Biochemist: The target is a DUF4920 domain-containing protein from Bacteroidota, possibly just one domain of it.

Target sequence: MKKLIYLIACAFILIFHQANAQEVSYFGEKITESGAIEATKLSEKMKDKKTMEAKVTGTIVEVCKKKGCWMTVDIGNNQKMRVTFKDYAFFVPKDANGQKVVIEGVAQKEVTDVATLKHYAEDAGKSKEEIEKINKPKEELTFEAKGVIIKKK

The starting design is a 75-residue minibinder: NEAVEDLYEFLVEVARPKSRQHRRALRDIRDTLRRAARTGDWRQAEREILRILERFRGRLRRQLRNLILAFIEDQ

Predicted complex (target, then binder):
């Protein structure tokens, strides 16, 4: 009786996992696709805001091949947005390049000044010539996702 | 070790350290991981890194801890 119940439970778990992996995968907090805006519209929606809660749909360009701890999403105009995961409590599959994604979380516009960029380059062991070429602040659009949906092609 | 160097660069991007003290802490973490890659003693590295992480607070400390522990688990 107990061994039979165990075998049935194990089989059910395996079937459930297989079905979830075939169409849509969920990472982090459970979210839905409804109400997502296109990633190419995110910067326009943000305008003067430095942070904005958002749900965004788009295409994954690249996932970090070593750890899967970040990915980039196409935001149009040959630009990409780096997406990271809340508290790094979850990661995405390394082989998700080109797949459709829905992310929910916080969009941020960040600026790193020249002096700070030079310190980072010094700490990384960059040459004096490389460091001296750093003459503009880095401006970027980033997204911290609490939940991610990846849709297999 | 290339994996350690790649992790270090990402930790800098995550922490965006502005203070010399935080930048030094990240370098100390890199050095500890480099040593562990040579010796294979990842348990000692974890203990040392948890002490170094006390130099950070709040959410940042949690983020760095989770990233580094995930890296160590893969080793």
């Amino acid at each position: 009786m107990k061994k039979l119940i165990y075998l049935i439970a194990c089989a059910f778990i395996l079937i459930f996992h297989q079905a979830n992996a075939q169409e849509v995968s969920y990472f982090g907090e459970k979210i839905t696709e409804s109400g997502a805006i296109e990633a190419t519209k995110l910067s326009e929606k943000m305008k003067d805001k430095k942070t904005m809660e958002a749900k965004v749909t788009g295409t994954i360009v690249e996932v970090c091949k070593k750890k899967g701890c970040w990915m980039t999403v196409d935001i149009g105009n040959n630009q990409k947005m780096r997406v990271t995961f809340k508290d790094y409590a979850f990661f995405v599959p390394k082989d998700a390049n080109g797949q459709k994604v829905v992310i929910e979380g916080v969009a941020q516009k960040e600026v790193t000044d020249v002096a700070t960029l030079k310190h980072y380059a010094e700490d990384a062991g960059k040459s004096k010539e490389e460091i001296e070429k750093i003459n503009k602040p880095k401006e970027e659009l980033t997204f911290e996702a609490k939940g991610v949906i990846i849709k297999k092609k | 070790n290339e994996a350690v160097e790649d992790l270090y660069e990402f930790l800098v991007e995550v922490a965006r350290p502005k203070s010399r003290q935080h930048r030094r802490a990240l370098r100390d973490i890199r050095d500890t991981l480099r040593r562990a890659a040579r010796t294979g003693d990842w348990r000692q590295a974890e203990r040392e890194i948890l002490r170094i992480l006390e130099r950070f607070r709040g959410r940042l400390r949690r983020q760095l801890r989770n990233l580094i522990l995930a890296f160590i688990e893969d080793q």

What does its site look like?

Structural biologist: It spans target loops bearing K66, K67, C69, W70, D87 and Y88, strands bearing R82, T84, E110, E140 and E144, and a helical patch around Y120 and D123. The structures and binding effects we discuss are all inferred by computation, not observed.

Biochemist: How does the binder fare with D6E+F71W?

Structural biologist: Predicted binding is improved, so this mutant becomes the current lead. In helix 1, D6 forms a salt bridge with target K66, which E6 only grazes. In helix 4, neither F71 nor W71 holds a consistent contact. Elsewhere, binder E2 loses its bridge to K66, while binder F10, R23 and D74 gain packing against target T84, Y120 and K67, respectively. Those shifts may help, but neither mutation can be credited alone.

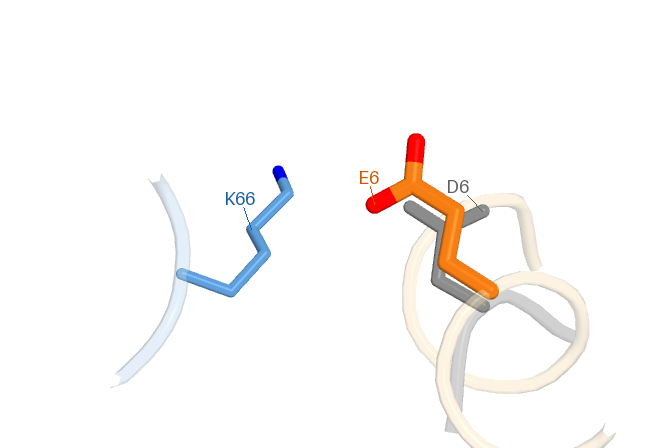
D6E beside target K66, with the old side chain in gray, the new one in orange and target residues in blue. Here and below, any dashes link polar atoms that lie close in one sampled model; only those that persist from model to model count as bonds in the text.

Biochemist: What about P17L?

Structural biologist: It is predicted to destabilize the complex severely. P17, in the loop after helix 1, rests against target Y120 and hydrogen-bonds to it through the backbone. With leucine, the binder cannot be placed reliably. Proline's ring restricts the backbone and may hold this loop in shape.

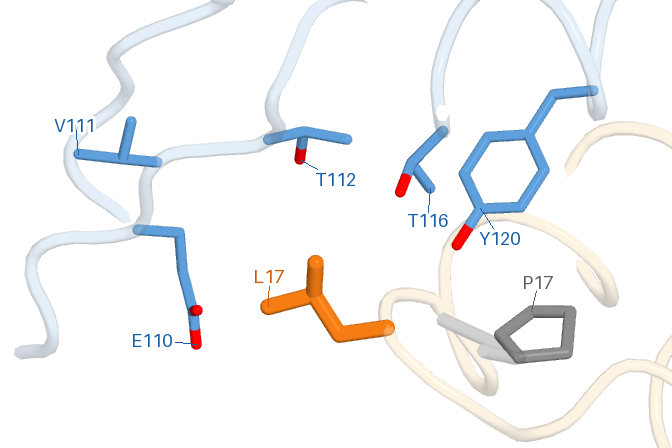
P17L laid onto the earlier design's pose, with target E110, T112, T116 and Y120.

Biochemist: And R23P?

Structural biologist: Predicted binding is greatly reduced. R23, in helix 2, lies against target H119 and Y120 and forms a salt bridge with D123. Proline keeps none of this and may also distort the helix. Binder V12 loses its contact with target Y120 too.

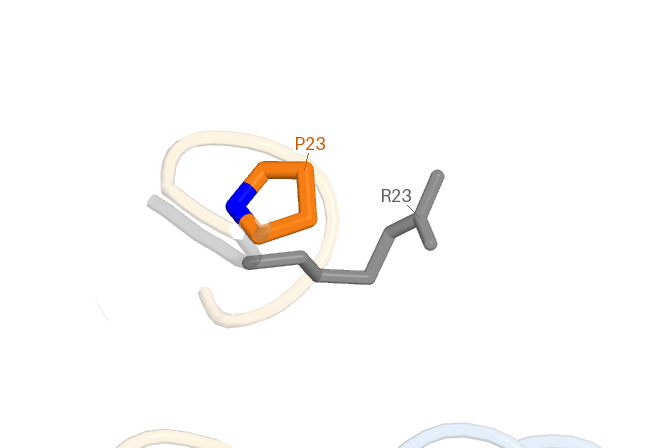
R23P, with the old binder laid onto the new pose and no target residue close enough to draw.

Biochemist: What happens with P17V+R59H?

Structural biologist: The pair is predicted to impair binding heavily. In the current lead, P17 meets target Y120, and R59 in helix 4 forms salt bridges with target D87 and E144. The mutant has no dependable binding arrangement. Histidine is shorter than arginine and mostly neutral, but losing the proline could be enough by itself.

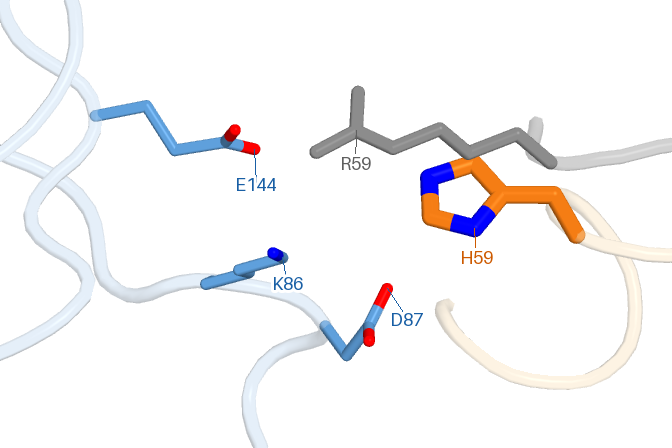
R59H near target K86, D87 and E144.

Biochemist: And P17N+R59K?

Structural biologist: Predicted binding falls steeply, and the binder's position is uncertain. Lysine retains the charge that R59 offers target D87 and E144, but with P17 also replaced, we cannot tell whether it is an adequate substitute.

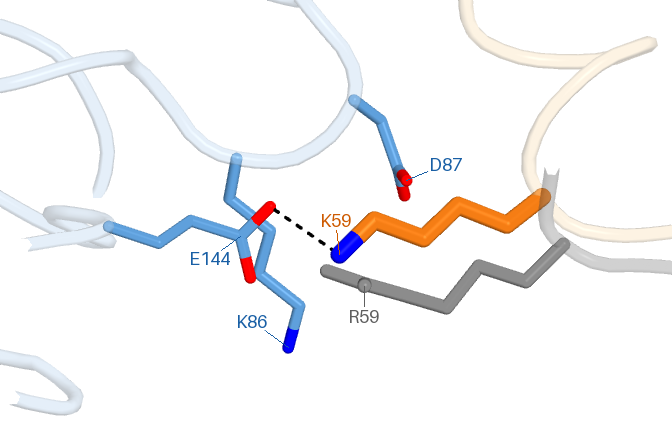
R59K alongside target K86, D87 and E144.

Biochemist: What does L67V+D74F do?

Structural biologist: It is predicted to destabilize the complex. Both positions are in helix 4. Binder L67 touches target C69 and Y88, whereas the shorter valine reaches only Y88. Phenylalanine keeps D74's contact with target K67 but cannot form its salt bridge. Either loss could contribute.

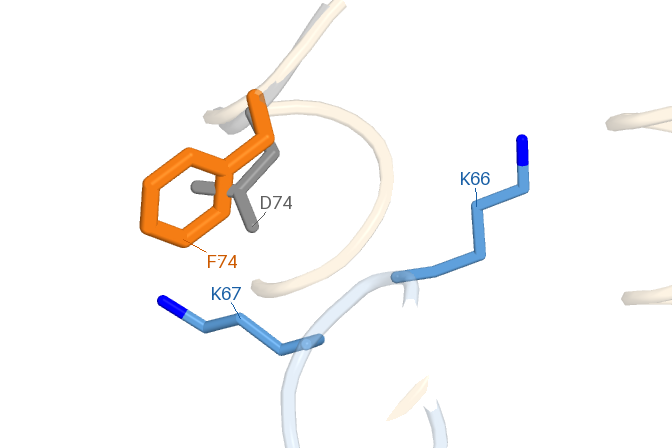
D74F next to target K66 and K67.

Biochemist: How about R27Y+R59L?

Structural biologist: Together they are predicted to impair binding severely. R27, in helix 2, pairs with target D123, and R59 with target D87 and E144. Both positive charges disappear, and no trustworthy pose emerges. Poorer charge matching is plausible, though the mutations' effects cannot be separated.

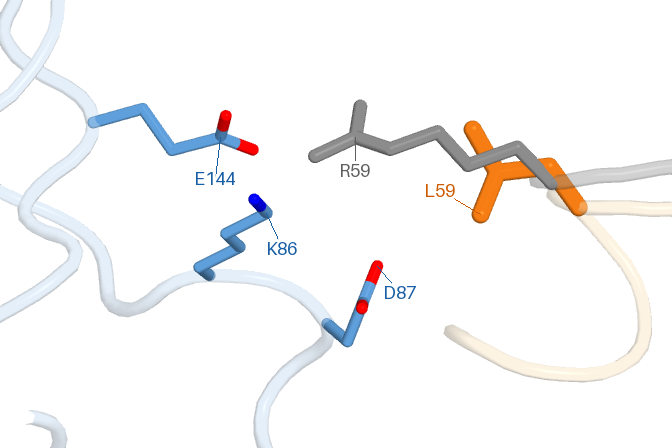
R59L with target K86, D87 and E144.

Biochemist: What of R27V?

Structural biologist: Predicted binding is essentially unchanged, and the current lead stays. Valine gives up the salt bridge to target D123 but still touches that residue, and binder R23 now nestles against it too. The bridge from position 27 seems dispensable, perhaps because R23 already pairs with D123.

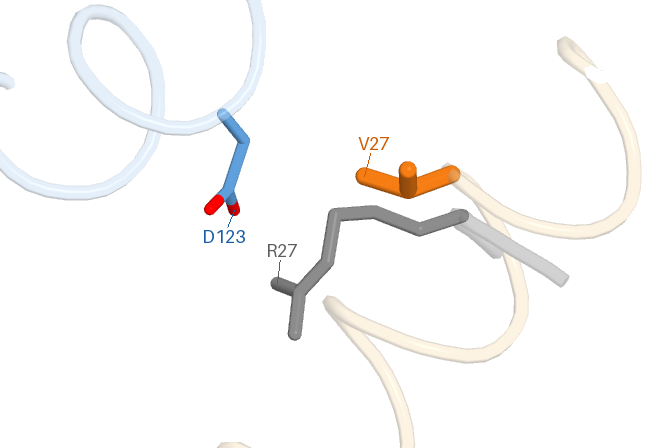
R27V beside target D123.

Biochemist: And D74L?

Structural biologist: Predicted binding is reduced. Leucine touches target K66 as well as K67, but loses the aspartate's salt bridge to K67. Extra nonpolar contact apparently cannot replace an opposite charge beside these lysines, which also fits the mutant containing D74F.

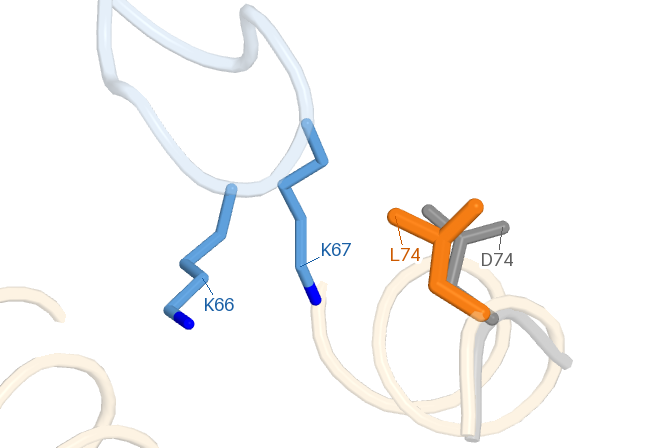
D74L near target K66 and K67.

Biochemist: What comes of F10Y?

Structural biologist: It is predicted to impair binding. F10, in helix 1, sits among target C69, W70, T84 and Y88. Tyrosine keeps W70 and Y88, adds contact with R82 and hydrogen-bonds to Y88, but leaves C69 and T84. Its added hydroxyl may force a less comfortable ring position.

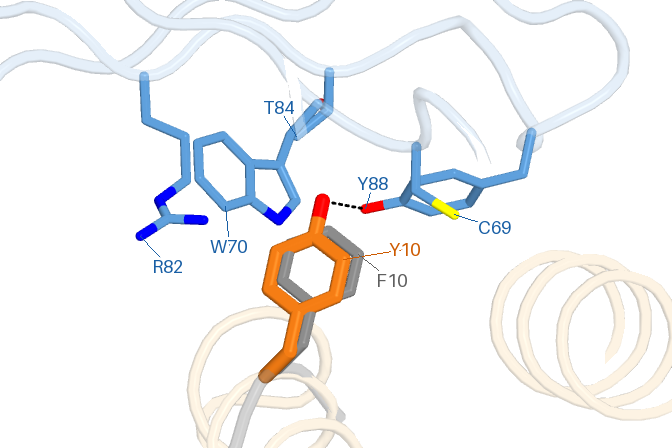
F10Y among target C69, W70, R82, T84 and Y88.

Biochemist: How does L67I fare?

Structural biologist: Predicted binding is sharply reduced. Leucine fits against target C69 and Y88, while with isoleucine the binder finds no convincing placement. Like valine, isoleucine branches near the backbone, which may suit this helical position poorly. The contacts don't explain why the penalty is so large.

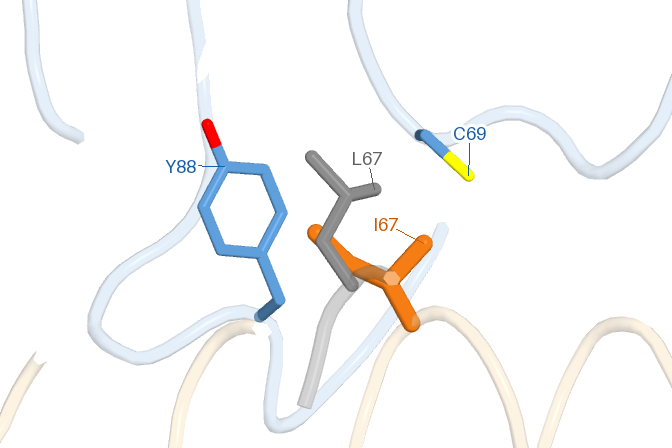
L67I with target C69 and Y88.

Biochemist: What about P17N by itself?

Structural biologist: It is predicted to destabilize the complex greatly. Asparagine loses both the packing and the backbone hydrogen bond to target Y120, and binder V12 also leaves that tyrosine. New contacts elsewhere, including a salt bridge from binder E6 to target K66, do not compensate. So P17N+R59K says little about lysine.

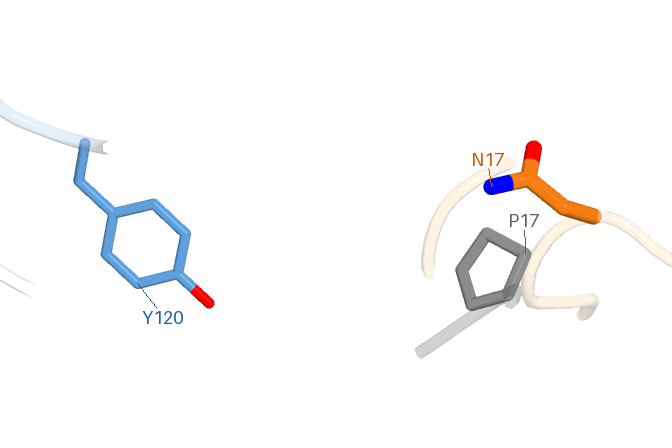
P17N beside target Y120.

Biochemist: And R16D?

Structural biologist: This is predicted to impair binding drastically. R16, in the loop beside P17, lies along target E110 and forms a salt bridge with E140. With aspartate, the binder has no reliable pose, probably because a negative charge now faces those glutamates.

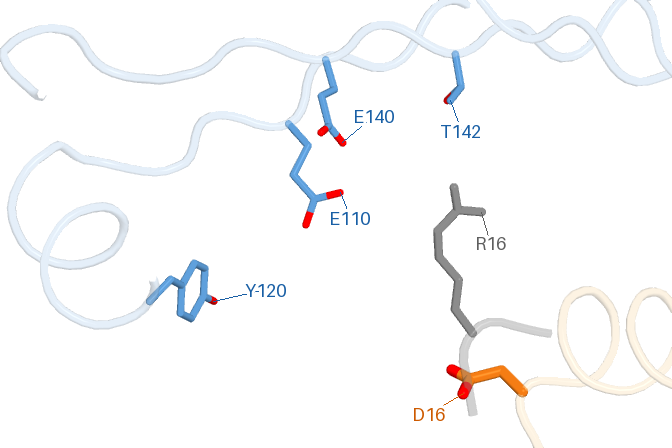
R16D near target E110, Y120, E140 and T142.

Biochemist: What happens with E13W?

Structural biologist: Predicted binding is greatly improved, and this becomes the current lead. E13, in helix 1, forms a salt bridge with target R82. Tryptophan instead spreads over target R82, T84 and T142 and hydrogen-bonds to E140. Binder R16 also gains a backbone hydrogen bond to target Y120. The broad indole ring probably covers this strand surface better, while its NH supplies a donor suited to glutamate.

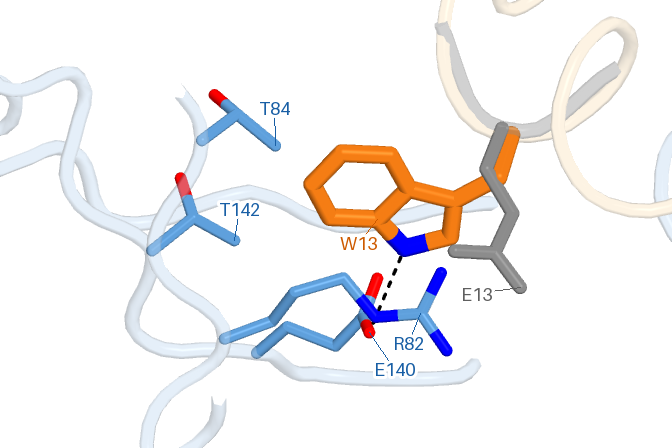
E13W with target R82, T84, E140 and T142.

Biochemist: And F10H on that background?

Structural biologist: It is predicted to stabilize the complex and is carried forward as the current lead. F10 here touches target C69, W70, R82, T84 and Y88. Histidine keeps the packing with W70 and hydrogen-bonds to R82 and Y88. Binder A3 now meets target K66, and binder E6 engages target C64 and the K65 backbone, though binder V14 leaves target Y88. Tyrosine also gave up C69 and T84, so the difference may lie in histidine's smaller ring and better-placed polar atoms. Tyrosine, however, was assessed without W13.

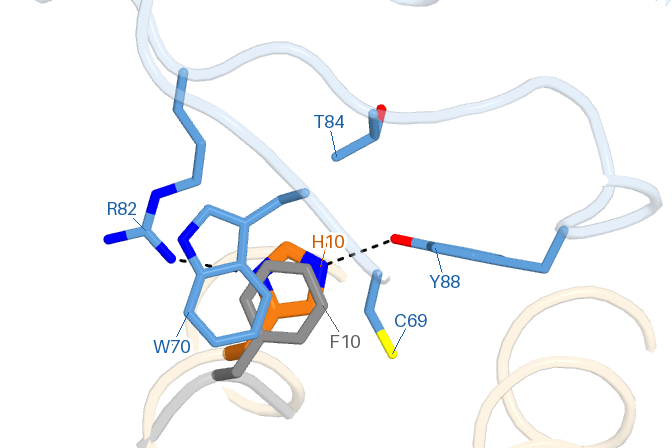
F10H among target C69, W70, R82, T84 and Y88.

Biochemist: What does E9D+P17V do?

Structural biologist: Predicted binding is much reduced. In helix 1, the shorter D9 loses E9's salt bridge to target R82. V17 keeps the backbone hydrogen bond to target Y120 but not the packing, and binder R23 also slips off Y120. Blame cannot be divided, though the result agrees with every other replacement of P17.

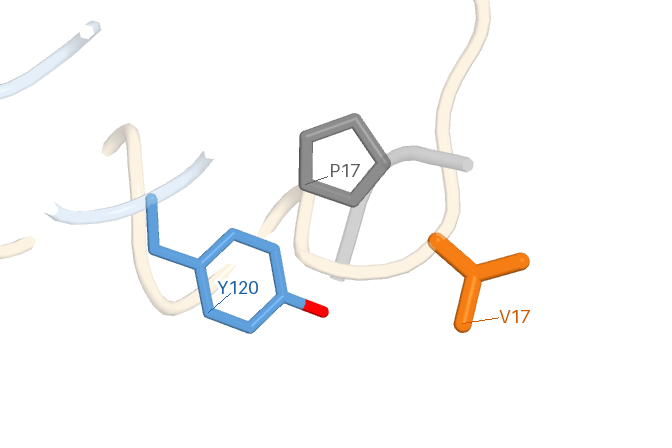
P17V next to target Y120.

Biochemist: Which design is best overall?

Structural biologist: The one carrying D6E+F10H+E13W+F71W. Its predicted binding is far better than the starting design's, and its interface is modelled with confidence.

Final sequence: NEAVEELYEHLVWVARPKSRQHRRALRDIRDTLRRAARTGDWRQAEREILRILERFRGRLRRQLRNLILAWIEDQ

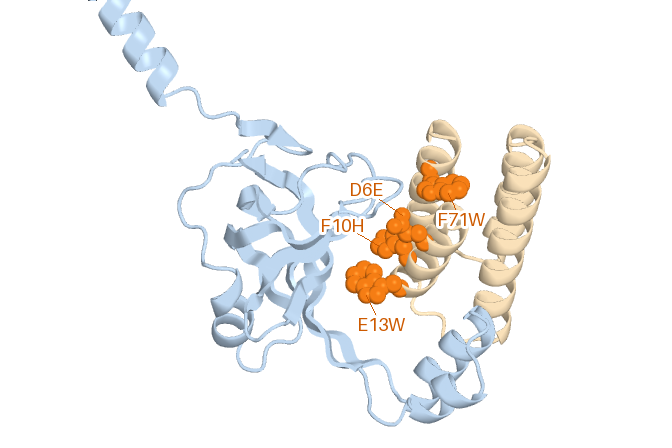
The whole final complex, with the target in pale blue, the binder in pale orange and the side chains that differ from the start as orange spheres.

Biochemist: So what does this target want from a binder?

Structural biologist: In helix 1, the predictions favor tryptophan at binder position 13, covering target R82, T84 and T142, and histidine at 10, hydrogen-bonding to target R82 and Y88. In the following loop, they favor arginine at 16 facing target E110 and E140, and proline at 17 against target Y120. Helix 2 is best served by arginine at 23 for target H119, Y120 and D123, while position 27 tolerates valine. In helix 4, they favor leucine at 67 against target C69 and Y88, and aspartate at 74 for target K67.

Binder E6, E9, R59 and W71 are reasonable to keep, meeting target K66, R82, E144 and K67, respectively, but none of these positions was changed alone. The predictions argue against replacing the binder's P17, or giving it an acid at 16, proline at 23, tyrosine at 10, a beta-branched side chain at 67 or a hydrophobic one at 74.